The target is a CGNR zinc finger domain-containing protein from an Actinomycetes bacterium, possibly just one domain of it.

Target sequence: MDFTHYSDEAVAIAVDLVNSRGSWTGLEYLPDSEAVIRFLGDHGLPAPRSVGKREIENVHTLRERLSAAFTAPDEKTSVNILNKLLDEVGTHPQLTDHDGGGWHLHYVPAGKAVSEQLTAVAAMGLASVIAEHGFRRIGICSADECRDVYIDMSRNKSRRYCDDSCSSRMNVAAYRSRRKQDSA

Starting antibody Fv, with heavy chain (HC) and light chain (LC) each numbered sequentially: VH: EVQLVESGGGLVKPGGSLRLSCAASGFTSSNYYDHWVRQAPGKGLEWVSSINSKNNQTYYADSVKGRFTISRDNSGNSLFLQMNSLRVEDTAVYYCARMEKIFTGLLYTLRFDNWGQGTLVTVSS VL: QSVLTQTPSASGTPGQRVTISCSGSRSIIDNRDLYWFQQFPGAAPQLLIYRVNERASGVPARFSGSKSDTSASLAISGLRSEDEAHYYCAAKEPFSSIVVFGGGTKVTVL

This is the structural model for those sequences.
Amino acid sequence: MDFTHYSDEAVAIAVDLVNSRGSWTGLEYLPDSEAVIRFLGDHGLPAPRSVGKREIENVHTLRERLSAAFTAPDEKTSVNILNKLLDEVGTHPQLTDHDGGGWHLHYVPAGKAVSEQLTAVAAMGLASVIAEHGFRRIGICSADECRDVYIDMSRNKSRRYCDDSCSSRMNVAAYRSRRKQDSA
Amino acid sequence: EVQLVESGGGLVKPGGSLRLSCAASGFTSSNYYDHWVRQAPGKGLEWVSSINSKNNQTYYADSVKGRFTISRDNSGNSLFLQMNSLRVEDTAVYYCARMEKIFTGLLYTLRFDNWGQGTLVTVSS
Amino acid sequence: QSVLTQTPSASGTPGQRVTISCSGSRSIIDNRDLYWFQQFPGAAPQLLIYRVNERASGVPARFSGSKSDTSASLAISGLRSEDEAHYYCAAKEPFSSIVVFGGGTKVTVL
């Protein structure tokens, strides 16, 4: 049974969905049907032939609600947001042997629109992080003008940046600022 | 000991068709993207097409969309590129490459280590 | 459509440091899936660097990667005659399966 494998991709979906806002670049990475279809495909999810404008808006609304769960001031608030999302979508656990690795659980909402499928998977992914690793593992990038989110798996919960690129950018900026002051 | 081996290249006239194959062996991961990447003589690398192993979702460069079809068998041991309505500008060495999604806990890395040797397609009147 | 731009050539003598640059938009450069490949004549590309600055297995420490806001760099320290090759930067576009390649840089060892 590979519940942990499903959980890993679900967590990746949650993080990538929130970060598709492109807070540092200022770009919308999910602007249209083709982009949403590519996102679904990248994560191994079933993708329809097209996604309507209403569903794209629903995906963006989901993204904002998930972002609120990442940025919540405390665990209770985050858990409440996630539970409301799961209640709204009505998850339906199913046993499957689809990938030949034995029977395992999947959470597949009945009658799924794209936004409902993403809600179920992403909310379950983040819920499993809280349950298994703790709320304090959920972080928001500290880099200037970046609001990307991440999961902190460092030993001391000391991660401050969404990835090494933001860390490098902030360290270079700090170094250049000190050199400018010294040489002026 | 992983390996990718392309075959099926050759000489074809404009408007013709070819089918490229890529045999994969020694791979253990089931979570990857397979890519076709081409290189025209004296030119750089150009992405052509991709397929995701988990759902067989396909992607195409605008220059080949509607003319080329990527596919794979369910085992992941064979990758194909059906090339129709070939043009002189499709002349290139075609590589297959496997980009593996490797999870280490809740983090993943996209590895791009594995490339075939390439197969030459020449489109000439 | 995203573009990666490389200078077409670079050269150095054995023992020197050569740096190759790869320029692009903020969206394509400010992401974690940046790669460098080495290609010898008649051979397939070989991965040198992934995730901006991680060396692939068996790649010597004299190869290193870095980036800024709109540019990625590959540095070759202690240049050797066997380093004469073409070098390509590449990036996976964020949130898609599309890969973008730079135009390549020919490194000549004098």

All structures and effects on binding here are a model's predictions, and none has been measured.

How would you rate HC G105H with LC S97E as a change to binding?

Result: Harmful, most likely. In the parent, our starting design, HC G105 in CDR-H3 only grazes target D8, while LC S97 in CDR-L3 hydrogen bonds to target D42. The mutant cannot be placed with confidence. Glutamate could repel D42, and histidine may not fit where glycine sits, so either swap could be responsible. The parent stays.

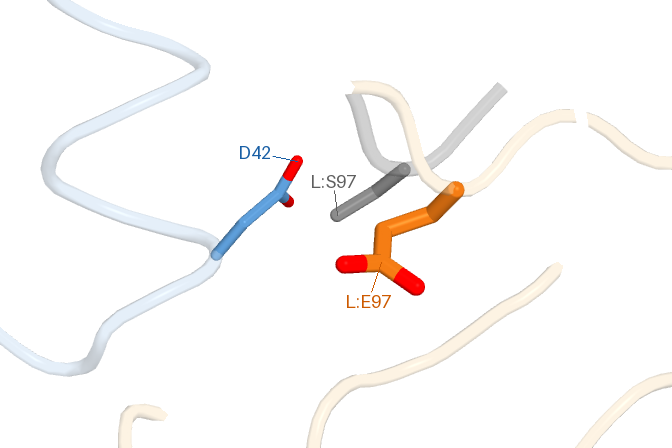
LC S97E beside target D42, with the old side chain gray, the new one orange and target residues blue. The close-ups each come from a single predicted structure, whose polar contacts are dashed; a bond that most other predictions lack is treated as absent in the text.

What do you predict for complex formation with HC Y108L and LC R26Y?

Result: It is predicted to be strongly disfavoured. HC Y108 in CDR-H3 rests on target A12 and hydrogen bonds to D16, and LC R26 in CDR-L1 lies against target W24 and T25. Leucine has no hydroxyl and tyrosine no charge, but without a reliable pose we cannot tell which change matters. We keep neither.

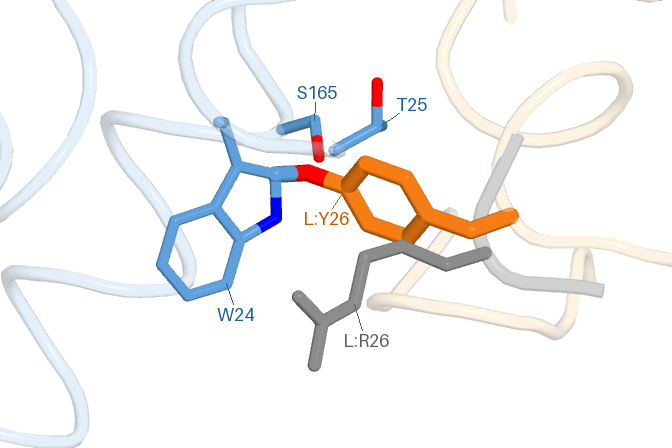
LC R26Y with target W24, T25 and S165.

Would you expect HC Q57L and HC T109I to destabilise the complex?

Result: No, the complex is likely stabilised. HC Q57 in CDR-H2 sits against target G41, whereas leucine brushes I37, G41, L45 and A47. That largely nonpolar patch plausibly suits a hydrocarbon side chain better than an amide. HC position 109 makes no lasting target contact before or after, though an indirect effect is possible. Both swaps carry forward into a new parent.

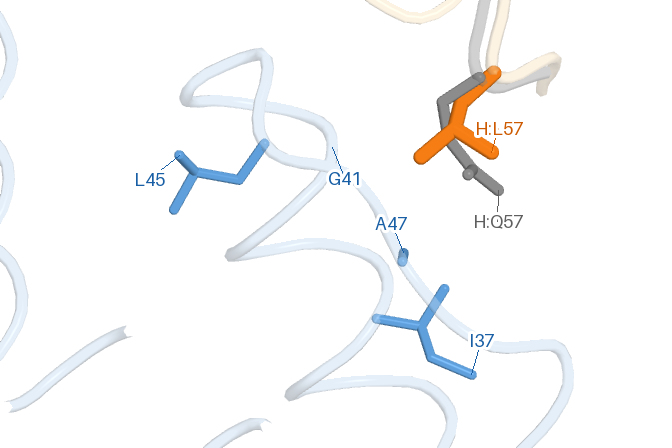
HC Q57L among target I37, G41, L45 and A47.

For binding, is HC Y108S with LC F95M an upgrade or a downgrade?

Result: A large predicted downgrade, with no dependable pose. Serine removes the HC ring that rests on target A12. Methionine replaces the CDR-L3 ring that nestles among target D16, N19, S20, Y29 and F39, and a flexible chain may fill that site poorly. The parent is unchanged.

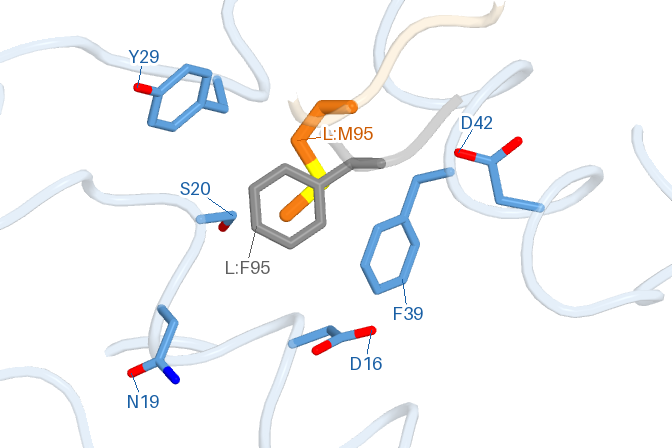
LC F95M with target D16, N19, S20, Y29, F39 and D42.

How would you rate LC F95M when it is paired with HC Y108F?

Result: Very harmful, most likely. HC position 108 keeps a ring that could still cover target A12, yet again no convincing pose emerges. Suspicion falls on the shared swap, LC F95M, and its loss of aromatic packing against target Y29 and F39, although it is never tried alone. We discard the mutant.

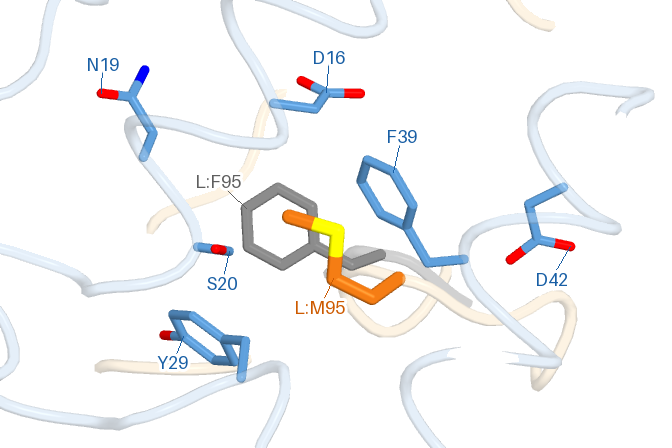
LC F95M, here from the mutant with HC Y108F, near target Y29, F39 and D42.

What should LC F95N and LC S96N do to complex formation?

Result: We predict it to be heavily disfavoured. These CDR-L3 neighbours normally meet the target's Y29 and F39 site and its R38, respectively. The mutant's placement is uncertain, but a small polar amide seems a poor substitute for the phenyl ring, and the extra bulk at LC position 96 may also cost something. The parent stands.

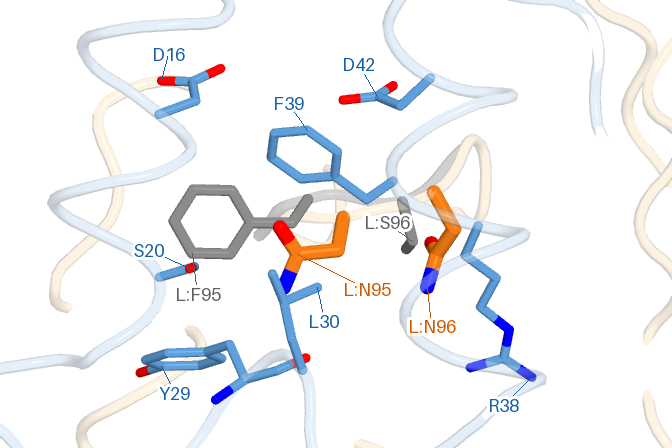
LC F95N and LC S96N, laid onto the parent's pose, near target D16, S20, Y29, R38 and F39.

Would you expect LC R32V and LC K92R to destabilise the complex?

Result: Yes, it is likely destabilised, and severely. LC position 32 has no persistent target contact in either form, and arginine at LC position 92 preserves the salt bridge to target D42. Elsewhere, the backbones of LC S96 and S97 gain hydrogen bonds to D42, while LC K67 loses its salt bridge to target D163 and HC K54 leaves target G44. Removing a positive charge may hurt against this acidic surface, but the contacts do not explain so large a drop. Neither swap is kept.

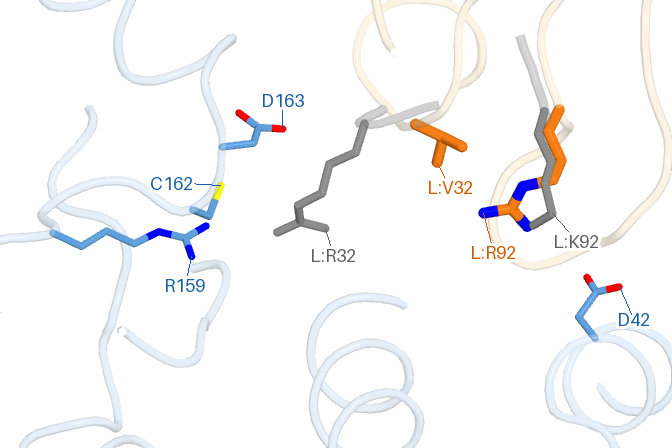
LC R32V and LC K92R with target D42, R159, C162 and D163.

Is the mutant with LC N31T and LC P94K an upgrade or a downgrade for binding?

Result: An upgrade, by prediction. Lysine at LC position 94 in CDR-L3 keeps proline's contact with target Y29 and adds a salt bridge to D148. LC T31 just reaches target S165, where asparagine had no regular partner. LC D30 also moves away from target D148 and D163 and hydrogen bonds to Y29, while LC R51 pairs with target D164. Better charge matching is a plausible reason, though the swaps share the credit. This becomes the parent.

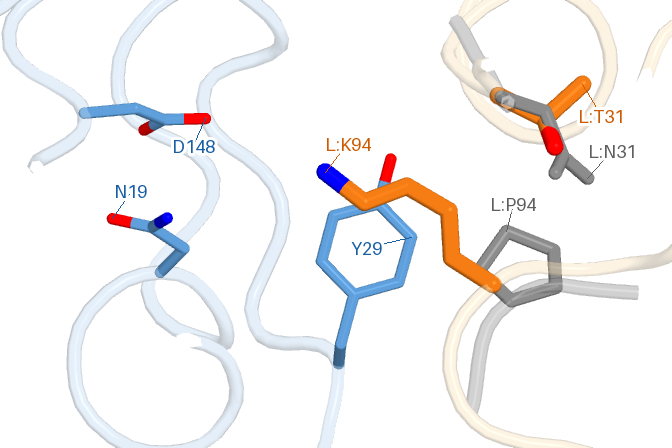
LC P94K and LC N31T with target N19, Y29 and D148.

How do you rate HC F103Y together with LC F95H?

Result: Probably harmful to binding. Tyrosine in CDR-H3 lies against target D8 and E9 just as phenylalanine does. Histidine at LC position 95 holds on to target D16 and Y29 but loses N19, S20 and F39, including a backbone hydrogen bond to F39. The smaller, more polar ring looks the likelier culprit. We stay with the parent.

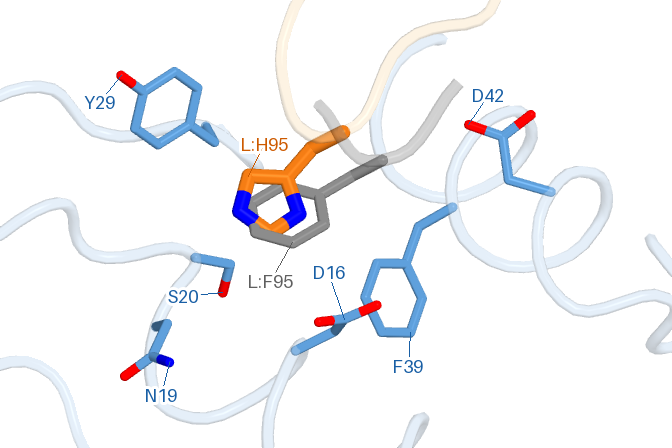
LC F95H with target D16, N19, S20, Y29, F39 and D42.

Can you predict how HC N55D and LC S96E affect complex formation?

Result: It is expected to be disfavoured. HC N55 in CDR-H2 hydrogen bonds to the backbone of target G41 and L45 and touches G44, whereas aspartate merely rests on G41. LC E96 gives up serine's contact with target R38 and forms no salt bridge in return. LC K92 also loses its pairing with target D42, so added negative charge near D42 may be the trouble. The mutant is set aside.

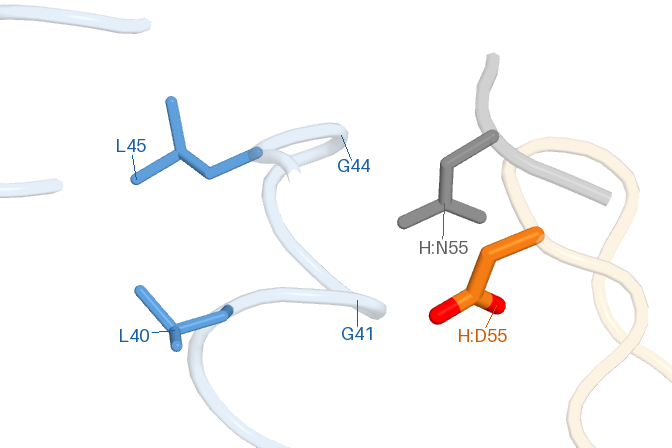
HC N55D beside target L40, G41, G44 and L45.

Do you expect HC Y108S and LC R26L to destabilise the complex?

Result: No, its stability likely stays about the same. HC S108 no longer reaches target A12. LC L26 still touches target T25 but gives up arginine's packing and backbone hydrogen bond at W24 and its salt bridge to E145. The contacts do not explain why these losses cost so little. HC Y108S is evidently tolerated here, which strengthens the case against LC F95M in their earlier pairing. With no gain, the parent stays.

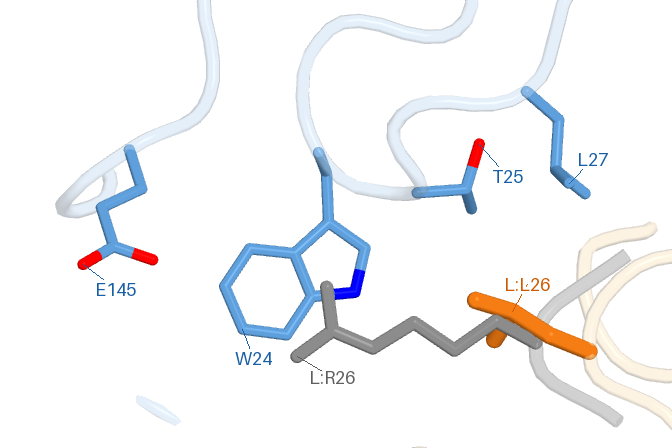
LC R26L with target W24, T25, L27 and E145.

For binding, are HC Y33G and HC N55D an upgrade or a downgrade?

Result: Neither; the prediction is a sideways move. Glycine in CDR-H1 forfeits the tyrosine's packing and hydrogen bonds with target D42, and HC D55 only skims target G41 and L45. Those hydrogen bonds seem dispensable. Since HC N55D is tolerated here, LC S96E becomes the stronger suspect in their earlier pairing. We keep the parent.

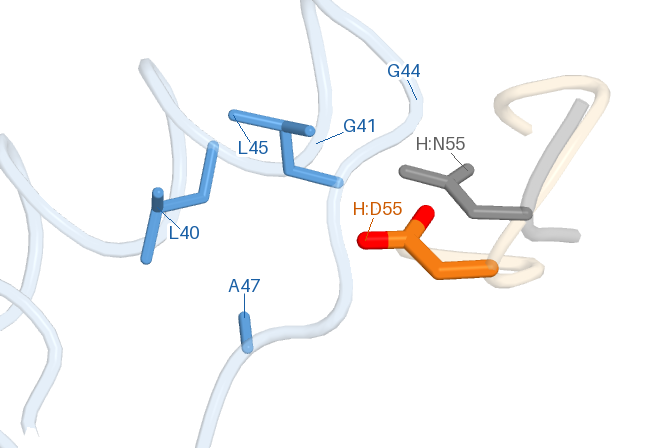
HC N55D with target L40, G41, G44, L45 and A47.

What rating would you give HC Y33N with HC K54F?

Result: Neutral for binding, most likely. HC N33 has no lasting contact with target D42, and HC F54 in CDR-H2 leans on target G44 as lysine does. HC N55 loses its hydrogen bond to target G41. Once more the tyrosine appears replaceable, perhaps because other residues also engage D42. Neither swap is adopted.

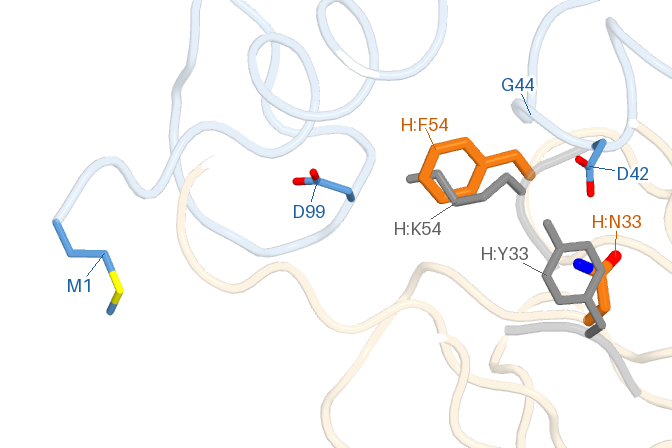
HC K54F and HC Y33N with target M1, D42, G44 and D99.

What is your prediction for complex formation with LC I29L and LC E54K?

Result: It is predicted to be favoured. LC E54 in CDR-L2 sits close to target D164, acid against acid, and lysine turns that encounter into a salt bridge. LC L29 in CDR-L1 lightly touches target W24 as well as S165, which isoleucine already grazes. The charge reversal is the more natural explanation, though it is not isolated. Both swaps join the parent.

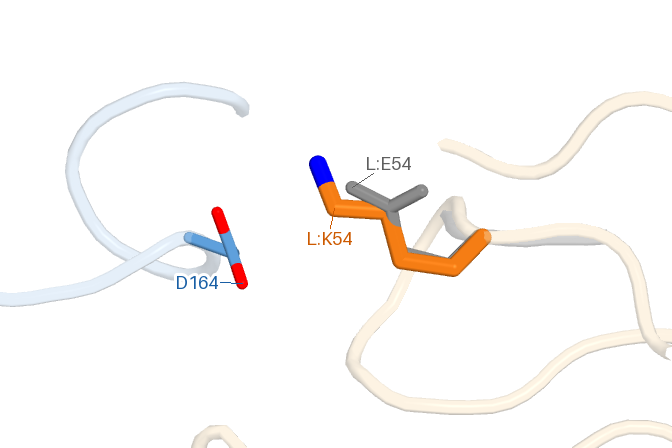
LC E54K next to target D164.

Should HC F103N and LC R26H destabilise the complex?

Result: Yes, it is likely destabilised a great deal. HC N103 loses the ring's packing on target D8 and E9. LC H26 still touches target W24 but loses the hydrogen bond there, along with T25 and the E145 salt bridge, and contacts around CDR-H2 rearrange. Because leucine was tolerated at LC position 26, losing the HC ring may be the greater cost, although histidine could bring problems of its own. The parent is retained.

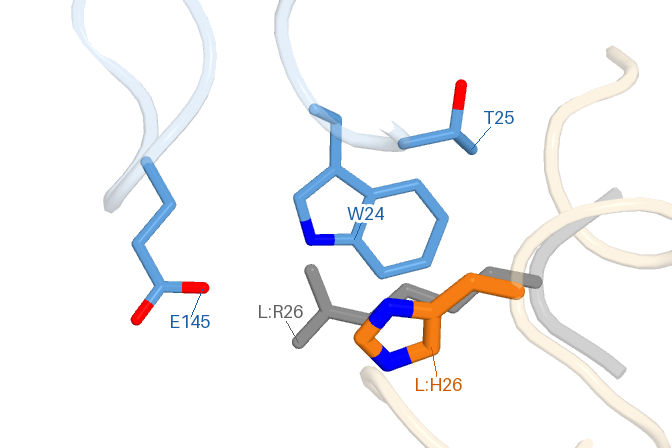
LC R26H with target W24, T25 and E145.

Is HC N52D with HC Y108D an upgrade or a downgrade for binding?

Result: A predicted downgrade. HC N52 in CDR-H2 hydrogen bonds to the backbone of target G41, whereas aspartate puts a negative charge beside D42. HC D108 loses target A12, and HC Y33, K54 and N55 also shed contacts. Serine was tolerated at HC position 108, so added acid, at either site, seems a better explanation than the missing ring. We keep neither swap.

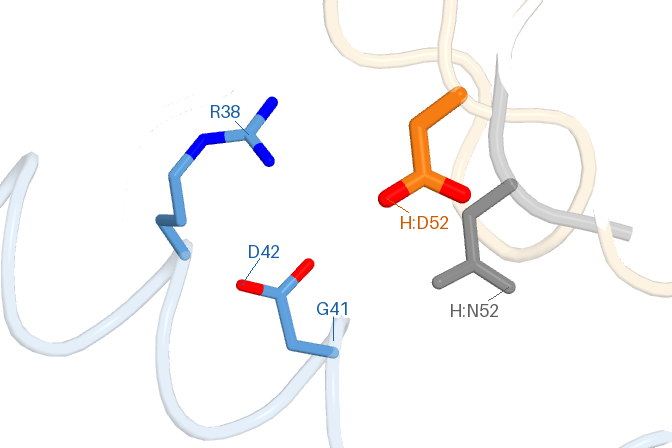
HC N52D near target R38, G41 and D42.

How would you rate LC D30G with LC V52A?

Result: Most likely harmful to binding. Despite lying near target D148, LC D30 packs against target W24 and T25 and hydrogen bonds to Y29, and glycine does none of this. LC A52 loses valine's contact with target S165. The salt bridges from LC R26 and R51 disappear too, although LC R32 gains one to target D163. The lost contacts apparently outweigh any relief of repulsion, and the parent stays.

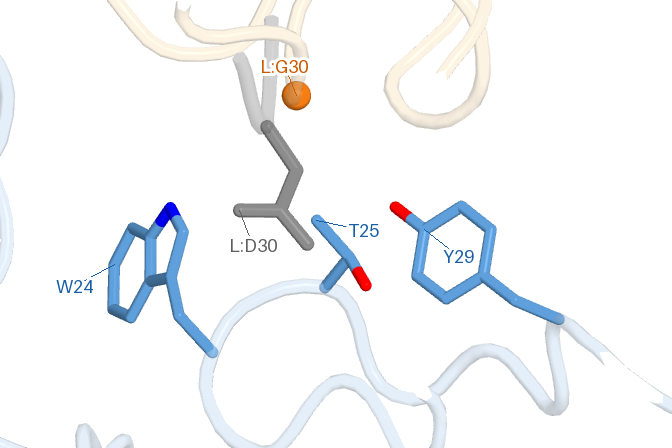
LC D30G with target W24, T25 and Y29.

The best design overall carries HC Q57L and T109I with LC I29L, N31T, E54K and P94K. It is predicted to bind far better than the starting design, and its modelled interface is a confident one.

Final sequence: VH: EVQLVESGGGLVKPGGSLRLSCAASGFTSSNYYDHWVRQAPGKGLEWVSSINSKNNLTYYADSVKGRFTISRDNSGNSLFLQMNSLRVEDTAVYYCARMEKIFTGLLYILRFDNWGQGTLVTVSS VL: QSVLTQTPSASGTPGQRVTISCSGSRSILDTRDLYWFQQFPGAAPQLLIYRVNKRASGVPARFSGSKSDTSASLAISGLRSEDEAHYYCAAKEKFSSIVVFGGGTKVTVL

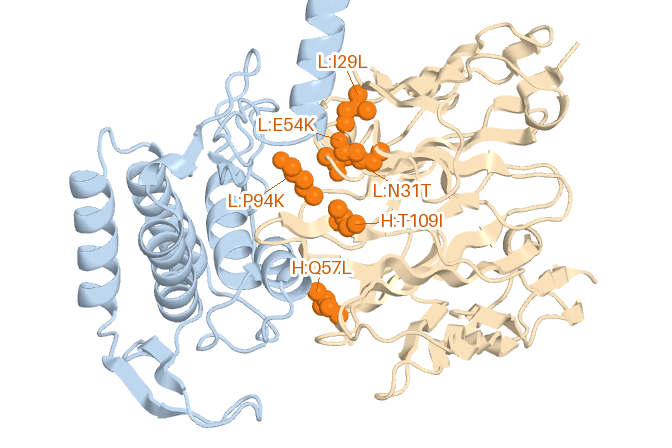
The final complex, with the target pale blue, the binder pale orange and the side chains that differ from the start as orange spheres.

So what does this target want? With every swap made in a pair, the lessons are inferences, but the predictions favour aromatic packing surrounded by well-placed positive charge. They favour phenylalanine at LC position 95 against target D16, S20, Y29 and F39, a ring at HC position 103 over target D8 and E9, and leucine at HC position 57 near target I37. They favour lysines at LC positions 54 and 94, facing target D164 and D148, alongside the existing LC K92 at target D42 and HC K101 at target E9.

HC Y33, K54, N55 and Y108 and LC R26 each accept at least one replacement with little predicted change. The predictions weigh against replacing LC F95, trimming LC D30 and V52 together, and combining LC R32V with K92R. They also discourage new acids at HC position 52 and LC positions 96 and 97, around target D42.